User: The target is a bacterial GDP-mannose pyrophosphatase: MKKWEIRNKKILKNLKIFNLFEYEMQSPYQDSQKKKYYFYVLDSSDWINIFPLTDDNKVVFVEQYRPGTDSITLELPGGMVNANERPLKSAQRELLEETGFVSEEWSKLGIVDPNPAILNNKCHTFLANNVEKISEPDNFGSEHTKVKLVDLSDLEDFINGGIITHSLVINAIYWYKMKEKKF

The starting design is a 91-residue minibinder: SREEEFDKIQEKAKELLQEWLKNRRATKEEIKEKAEELAKELLEELGDGEPYEVDVYVRIRPNGIVLVYIMIYVKKKLLAVMAMRLQQAEQ

Here is the predicted structure of the unmutated complex.
Amino acid sequence: MKKWEIRNKKILKNLKIFNLFEYEMQSPYQDSQKKKYYFYVLDSSDWINIFPLTDDNKVVFVEQYRPGTDSITLELPGGMVNANERPLKSAQRELLEETGFVSEEWSKLGIVDPNPAILNNKCHTFLANNVEKISEPDNFGSEHTKVKLVDLSDLEDFINGGIITHSLVINAIYWYKMKEKKF
Amino acid sequence: SREEEFDKIQEKAKELLQEWLKNRRATKEEIKEKAEELAKELLEELGDGEPYEVDVYVRIRPNGIVLVYIMIYVKKKLLAVMAMRLQQAEQ
């Protein structure tokens, strides 16, 4: 398997939350030597994803509307990494803003490519252990979230039952289960 | 950078709070007030003229463990959450 060569990157649109690029590509396998290929990439900041666990084994979820699927989804709290902010610092801030919870005990669960076919970013997944609620969520602007506590033991049933359908949420649950085995 | 300054403030506040708690059994309210005082003083020492606002939440756990959360705002916008685990004299 050979990597394609990027010959040119052209911004087509700045859409605030990402830039739409057109990449002119050279195939390493091209039968016709002069064929040009064009691929489209969304240039986004990195994302964070938070698995917030209470000391009585409940996981802090949020419900929110997602225009991409035109649906209300049950998700883990998360957001974009701010410019000049380390992913962990963004995670700490986003957890408080979206849910009203805090933690003094954070660890990495993993990093994934959200969609390497079209996105150039990473999603940084953290465990926030022993979370405590200290305020109400900040529902400022277009962000309206409803906090839901889900028993850790119910997560598999929520996935199997189609209640949890977000790929990054399922990924975070997988990372957590791997860490839980404590090898 | 401001993130680096906040890291230094968090580390310094933790040191000062831990020293203040040495051989002491403070109430939640006393710890909250002390943490607010220290955070405001350290933020003022930055000298950047920003109108920082501070809010503090304290939880005392068994075995003298004290959790302190310092939230830093400018114009109602949350900039940082500084989480600290401290130890005071056991009950």

How does it sit?

Advisor: Its first helix brings acidic side chains to the target's Arg86 and Lys89, while three strands cover the target's Leu96, Glu104, Glu132 and Ile134. All structures and binding changes here are predictions, not measurements.

User: The binder's Glu3 and Asp7 form salt bridges with target Arg86, and its Tyr57 rests on target Ile134. What's the outcome of E3A, D7A and Y57M?

Advisor: A large predicted reduction, with no reliable pose. Losing both acids is a plausible cause, though Met57 may contribute.

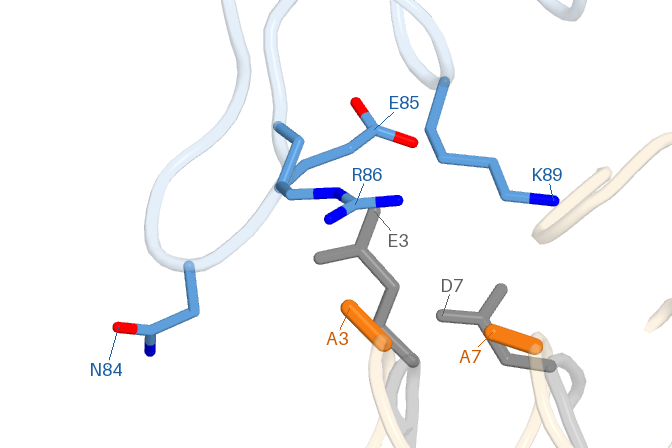
E3A and D7A near target Arg86 and Lys89, with old side chains gray, new ones orange and target residues blue. Here and below, any dashes link polar atoms that lie close in one sampled model; some don't hold up in repeat predictions, and the text doesn't count them.

User: Binder Asp7 also pairs with target Lys89, Leu78 lies against target Arg93, Leu96 and Glu97, and Arg85 pairs with target Glu104. Would D7W, L78Y and R85Y bind better or worse than the parent, the best design so far?

Advisor: Far worse, as modelled, and the placement is uncertain. Aromatic rings cannot replace those salt bridges and may crowd the interface.

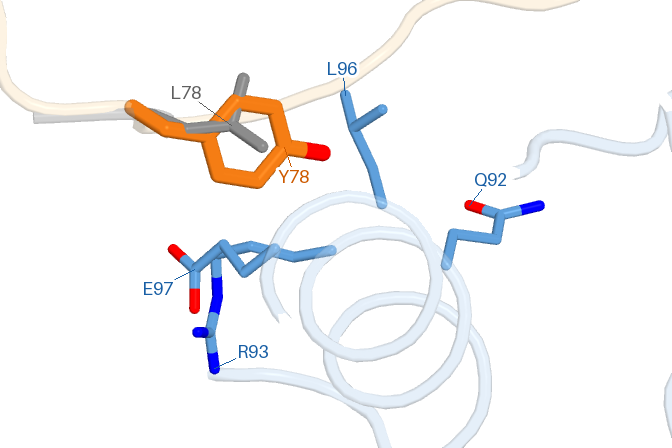
L78Y laid onto the parent's pose, near target Arg93, Leu96 and Glu97.

User: Binder Tyr69 covers target Val102, Ser103 and Glu104, hydrogen-bonding to Glu104's backbone. Predict how Y69F, with E3K and R85L, shifts affinity.

Advisor: Sharply downward in the prediction, without a dependable pose. Phenylalanine lacks the hydroxyl, leucine lacks the charge, and lysine may repel target Arg86.

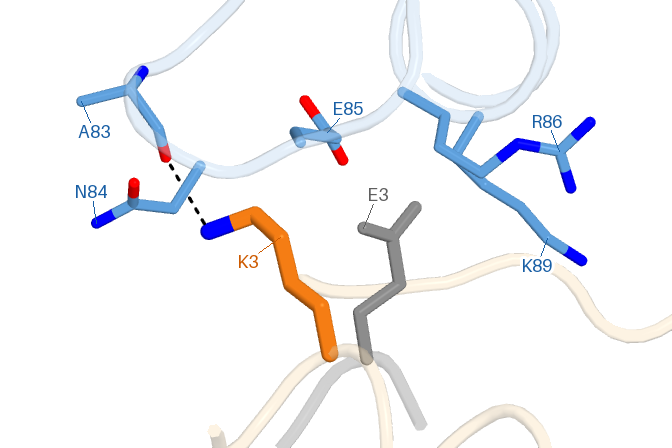
E3K near target Glu85, Arg86 and Lys89.

User: Binder Leu79 only grazes target Glu85 and Arg93. Any benefit from L79E, with E3W and R85K at the salt bridges?

Advisor: None; it's a predicted liability. Trp3 shifts to target Ala83, Asn84 and Glu85, and Lys85 touches target Glu104 without a salt bridge. The lost pairings probably outweigh a new hydrogen bond from binder Gln10 to target Lys89.

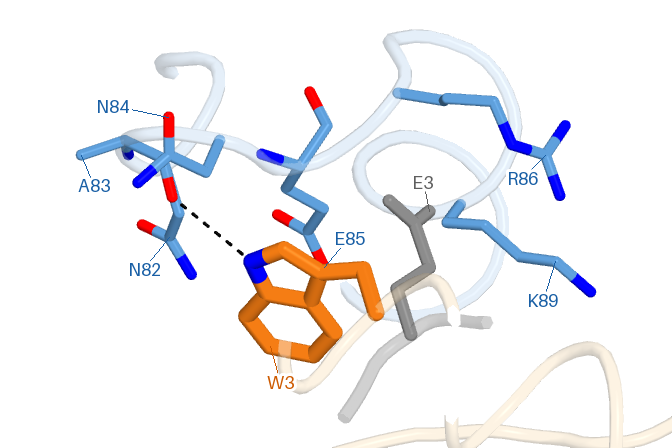
E3W near target Ala83, Asn84, Glu85 and Arg86.

User: I only have budget for improvements. Binder Ala83, like Arg85, touches target Glu104. Does L79Y with A83S and R85S qualify?

Advisor: It doesn't; predicted binding falls steeply and no pose is trustworthy. Serine at 85 is presumably too short and uncharged to hold that glutamate.

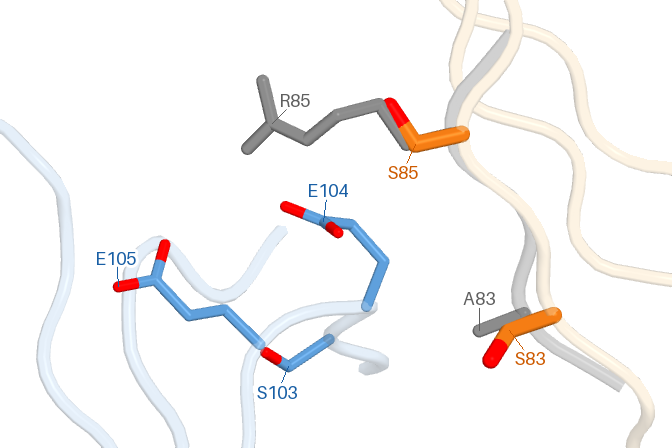
A83S and R85S laid onto the parent's pose, near target Ser103 and Glu104.

User: Binder Met71 sits against target Leu96 and Ile134, beside Tyr69 and its backbone hydrogen bond. What comes of Y69W with M71F?

Advisor: A large computed reduction, with the docking unresolved. Two bulkier side chains may not fit, and the tyrosine hydroxyl is gone.

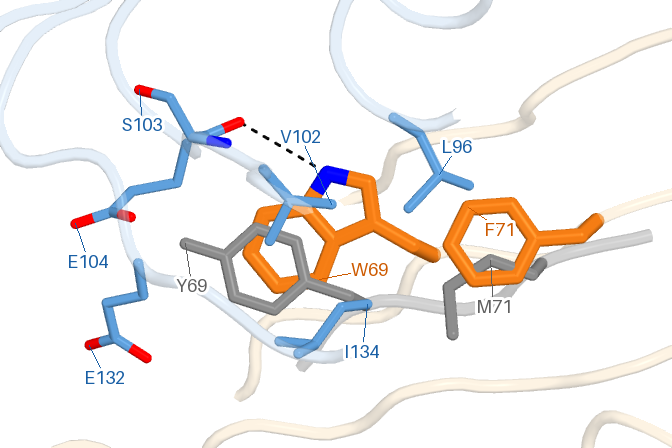
Y69W and M71F near target Leu96, Val102, Glu104 and Ile134.

User: Binder Val81 also touches target Leu96. Is V81F better or worse?

Advisor: Predicted to be far worse, with no convincing pose. This lone replacement suggests there is too little room for a ring.

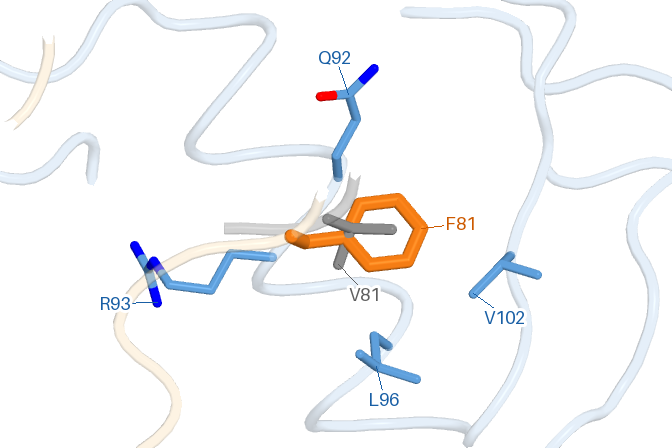
V81F near target Gln92, Arg93 and Leu96.

User: Which way does affinity move with L78I, at the target's Arg93, Leu96 and Glu97, plus R85A at its Glu104?

Advisor: Downward; it likely drops. Ile78 keeps the same partners while Ala85 scarcely reaches the glutamate, so the missing salt bridge is the likelier cause.

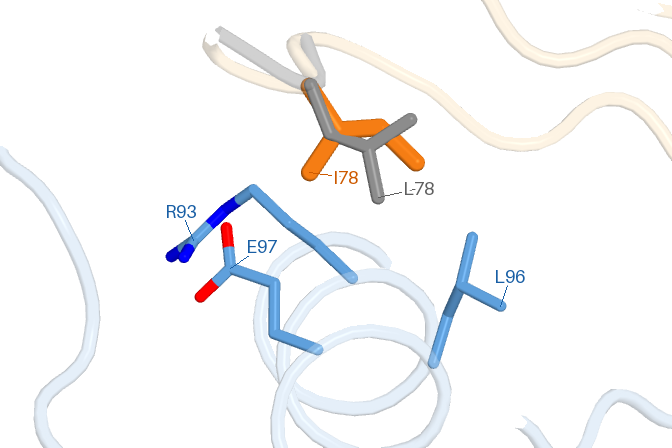
L78I near target Arg93, Leu96 and Glu97.

User: Any benefit from A83P, where the alanine touches target Glu104?

Advisor: Yes, a predicted benefit, and this design becomes the parent. Pro83 keeps that contact and, along with binder Val81, reaches target Gln92. Binder Gln10 hydrogen-bonds to target Lys89, while Glu3 stops packing there. The compact ring probably fills spare space.

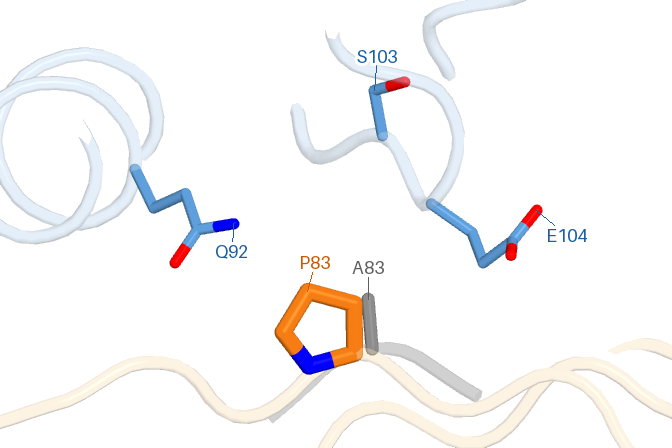
A83P near target Gln92, Ser103 and Glu104.

User: Binder Tyr57 now hydrogen-bonds to target Glu132 besides touching Ile134, and Arg85 still pairs with target Glu104. Does Y57N with R85L make my budget?

Advisor: It doesn't; modelled binding drops greatly. Asn57 keeps only Ile134, and Leu85 touches Glu104 without a charge. Binder Arg59 gains a hydrogen bond to target Lys133's backbone, apparently too little compensation.

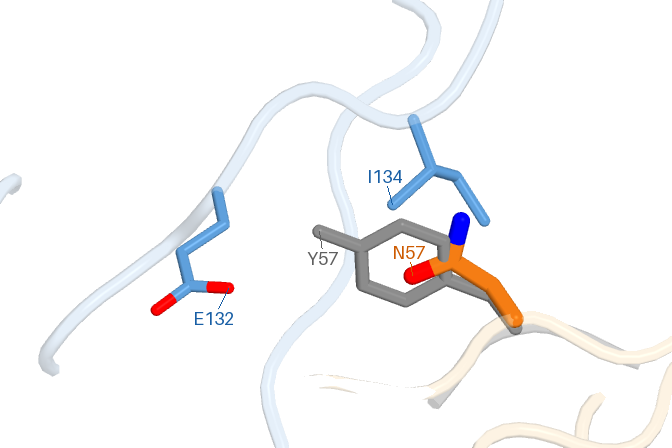
Y57N near target Glu132 and Ile134.

User: Binder Glu3 holds target Arg86 by salt bridge and backbone hydrogen bond, Arg61 has no lasting contact, and Leu67 touches target Glu104. What's the outcome of E3D, R61K and L67I?

Advisor: A predicted improvement, so all three carry forward. Asp3 keeps both bonds and Ile67 keeps its contact, while binder residues 3, 59 and 85 lose some packing. The contacts don't explain the gain.

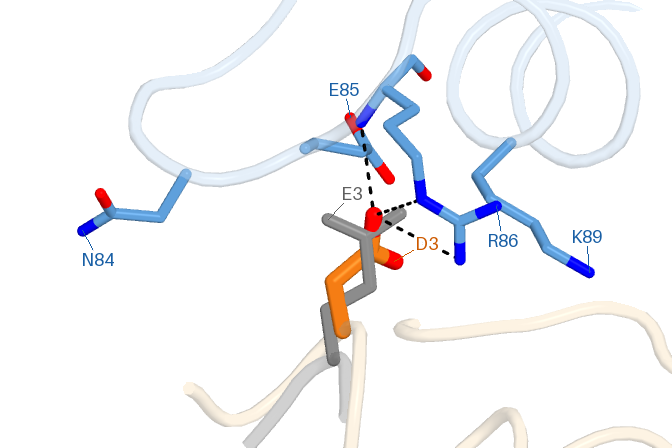
E3D near target Glu85, Arg86 and Lys89.

User: Binder Asn63, in a loop, has no regular target partner. Is N63R better or worse?

Advisor: Neither; about the same in the prediction, so the parent stays. Arginine finds no partner either.

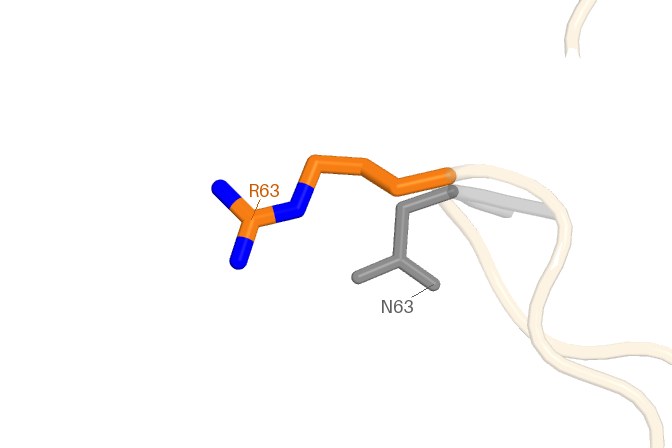
N63R, with no target residue close enough to be drawn.

User: Binder Asp3 grips target Arg86, and Tyr69 bonds to target Glu104's backbone. Predict the direction for D3N with Y69E.

Advisor: Affinity likely plunges, and no pose is dependable. Asparagine gives up the charge, while glutamate probably clashes with the acidic target Glu104.

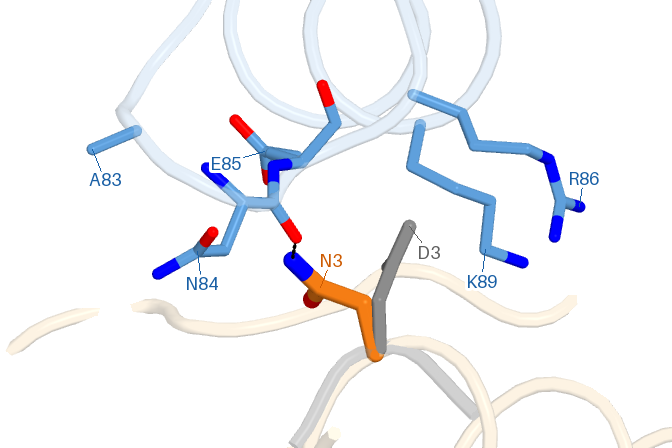
D3N near target Glu85, Arg86 and Lys89.

User: Binder Arg59 forms a salt bridge with target Glu132. Any benefit from R59Q?

Advisor: No predicted benefit or harm, and it isn't kept. Gln59 hydrogen-bonds to the same glutamate, so a neutral donor seems sufficient.

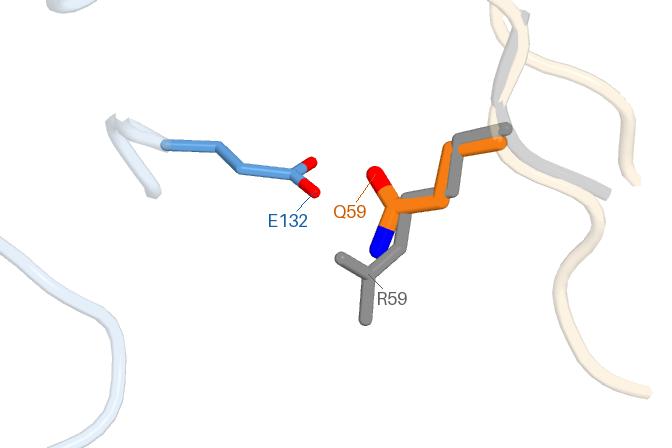
R59Q near target Glu132.

User: Binder Ile67 and Arg85 meet target Glu104, and Leu79 brushes target Glu85 and Arg93. Does I67H with L79D and R85D qualify for the budget?

Advisor: It doesn't; computed binding falls heavily, leaving the placement uncertain. Asp85 plausibly turns attraction to Glu104 into repulsion.

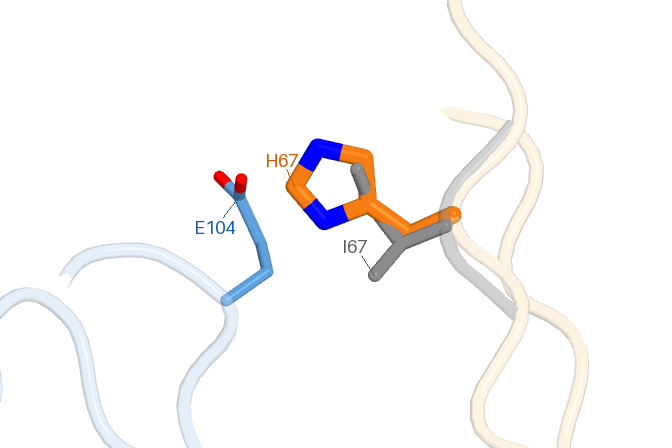
I67H laid onto the parent's pose, near target Glu104.

User: What about L79K alone, at that same glancing contact?

Advisor: No meaningful predicted shift, so leucine stays. Lys79 remains at the fringe of target Glu85 and Arg93, suggesting this position contributes little.

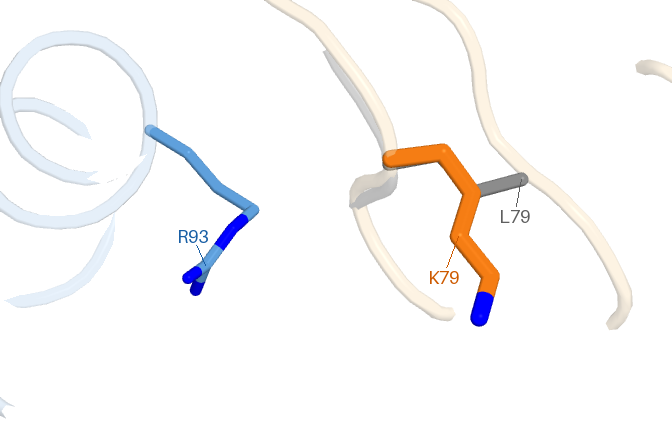
L79K near target Arg93.

User: Binder Glu4 has no stable contact, while Tyr57 engages target Glu132 and Ile134. Is E4D with Y57H better or worse?

Advisor: Better than the parent, as modelled, and both are kept. Asp4 adds a salt bridge to target Arg86, and His57 retains the Glu132 hydrogen bond and Ile134 contact. Binder Arg59 packs against Glu132 again, while Gln10 releases target Lys89. The extra salt bridge may explain the gain, but neither replacement is isolated.

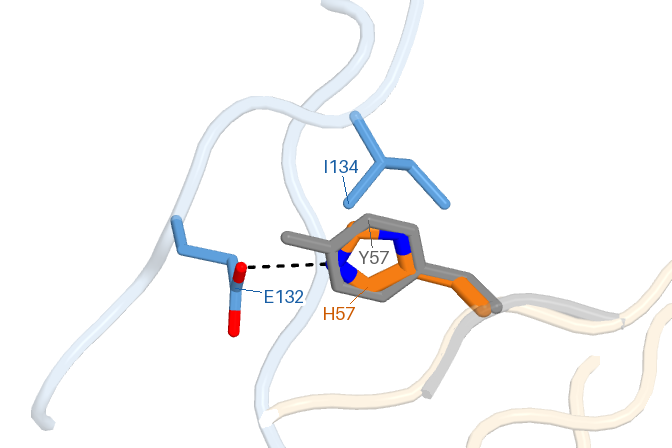
Y57H near target Glu132 and Ile134.

User: Binder Tyr69 spans target Val102 to Glu104, and Pro83 touches target Gln92 and Glu104. Which way does Y69E with P83A move affinity?

Advisor: Steeply downward, by prediction. Glu69 keeps only Val102 and puts its negative charge near Glu104, Ala83 loses Gln92, and binder His57 loses its hydrogen bond. Repulsion probably compounds the loss of proline's benefit.

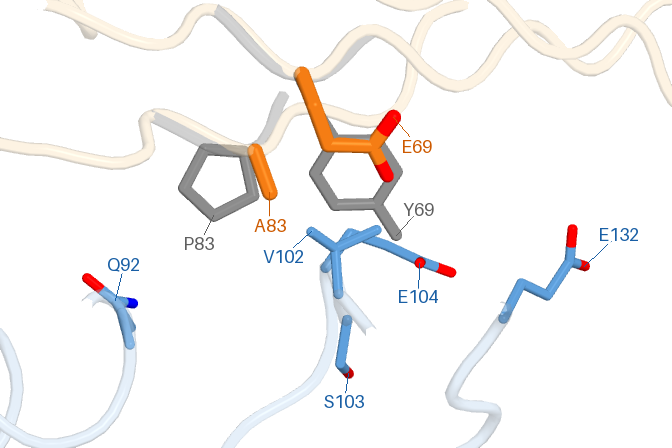
Y69E and P83A near target Gln92, Val102 and Glu104.

User: Which design is best overall?

Advisor: The one carrying E3D, E4D, Y57H, R61K, L67I and A83P, predicted to bind far better than the start, with a confidently modelled interface: SRDDEFDKIQEKAKELLQEWLKNRRATKEEIKEKAEELAKELLEELGDGEPYEVDVHVRIKPNGIVIVYIMIYVKKKLLAVMPMRLQQAEQ

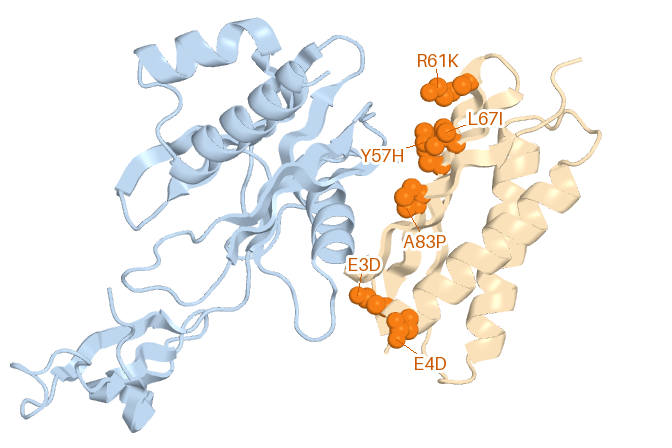
The final complex, with the target pale blue, the binder pale orange and side chains that differ from the start as orange spheres.

User: What does this target want from a binder?

Advisor: The predictions favor acids at binder positions 3, 4 and 7, facing target Arg86 and Lys89. Around target Glu104, they favor Tyr69 for its packing and backbone hydrogen bond, Arg85 for its salt bridge, and an aliphatic residue at 67. Every design replacing Tyr69 or Arg85 fares worse, though always with other replacements present.

Binder Met71, Leu78 and Val81 supply nonpolar cover for target Leu96, and Pro83 extends it to target Gln92. Target Glu132 suits hydrogen-bond donors at binder 57 and 59, with His57 also touching target Ile134. Binder positions 63 and 79 look tolerant.

The predictions argue against stripping the helix's acids, placing acids beside target Glu104, and forcing larger rings into the strands, most clearly at binder position 81.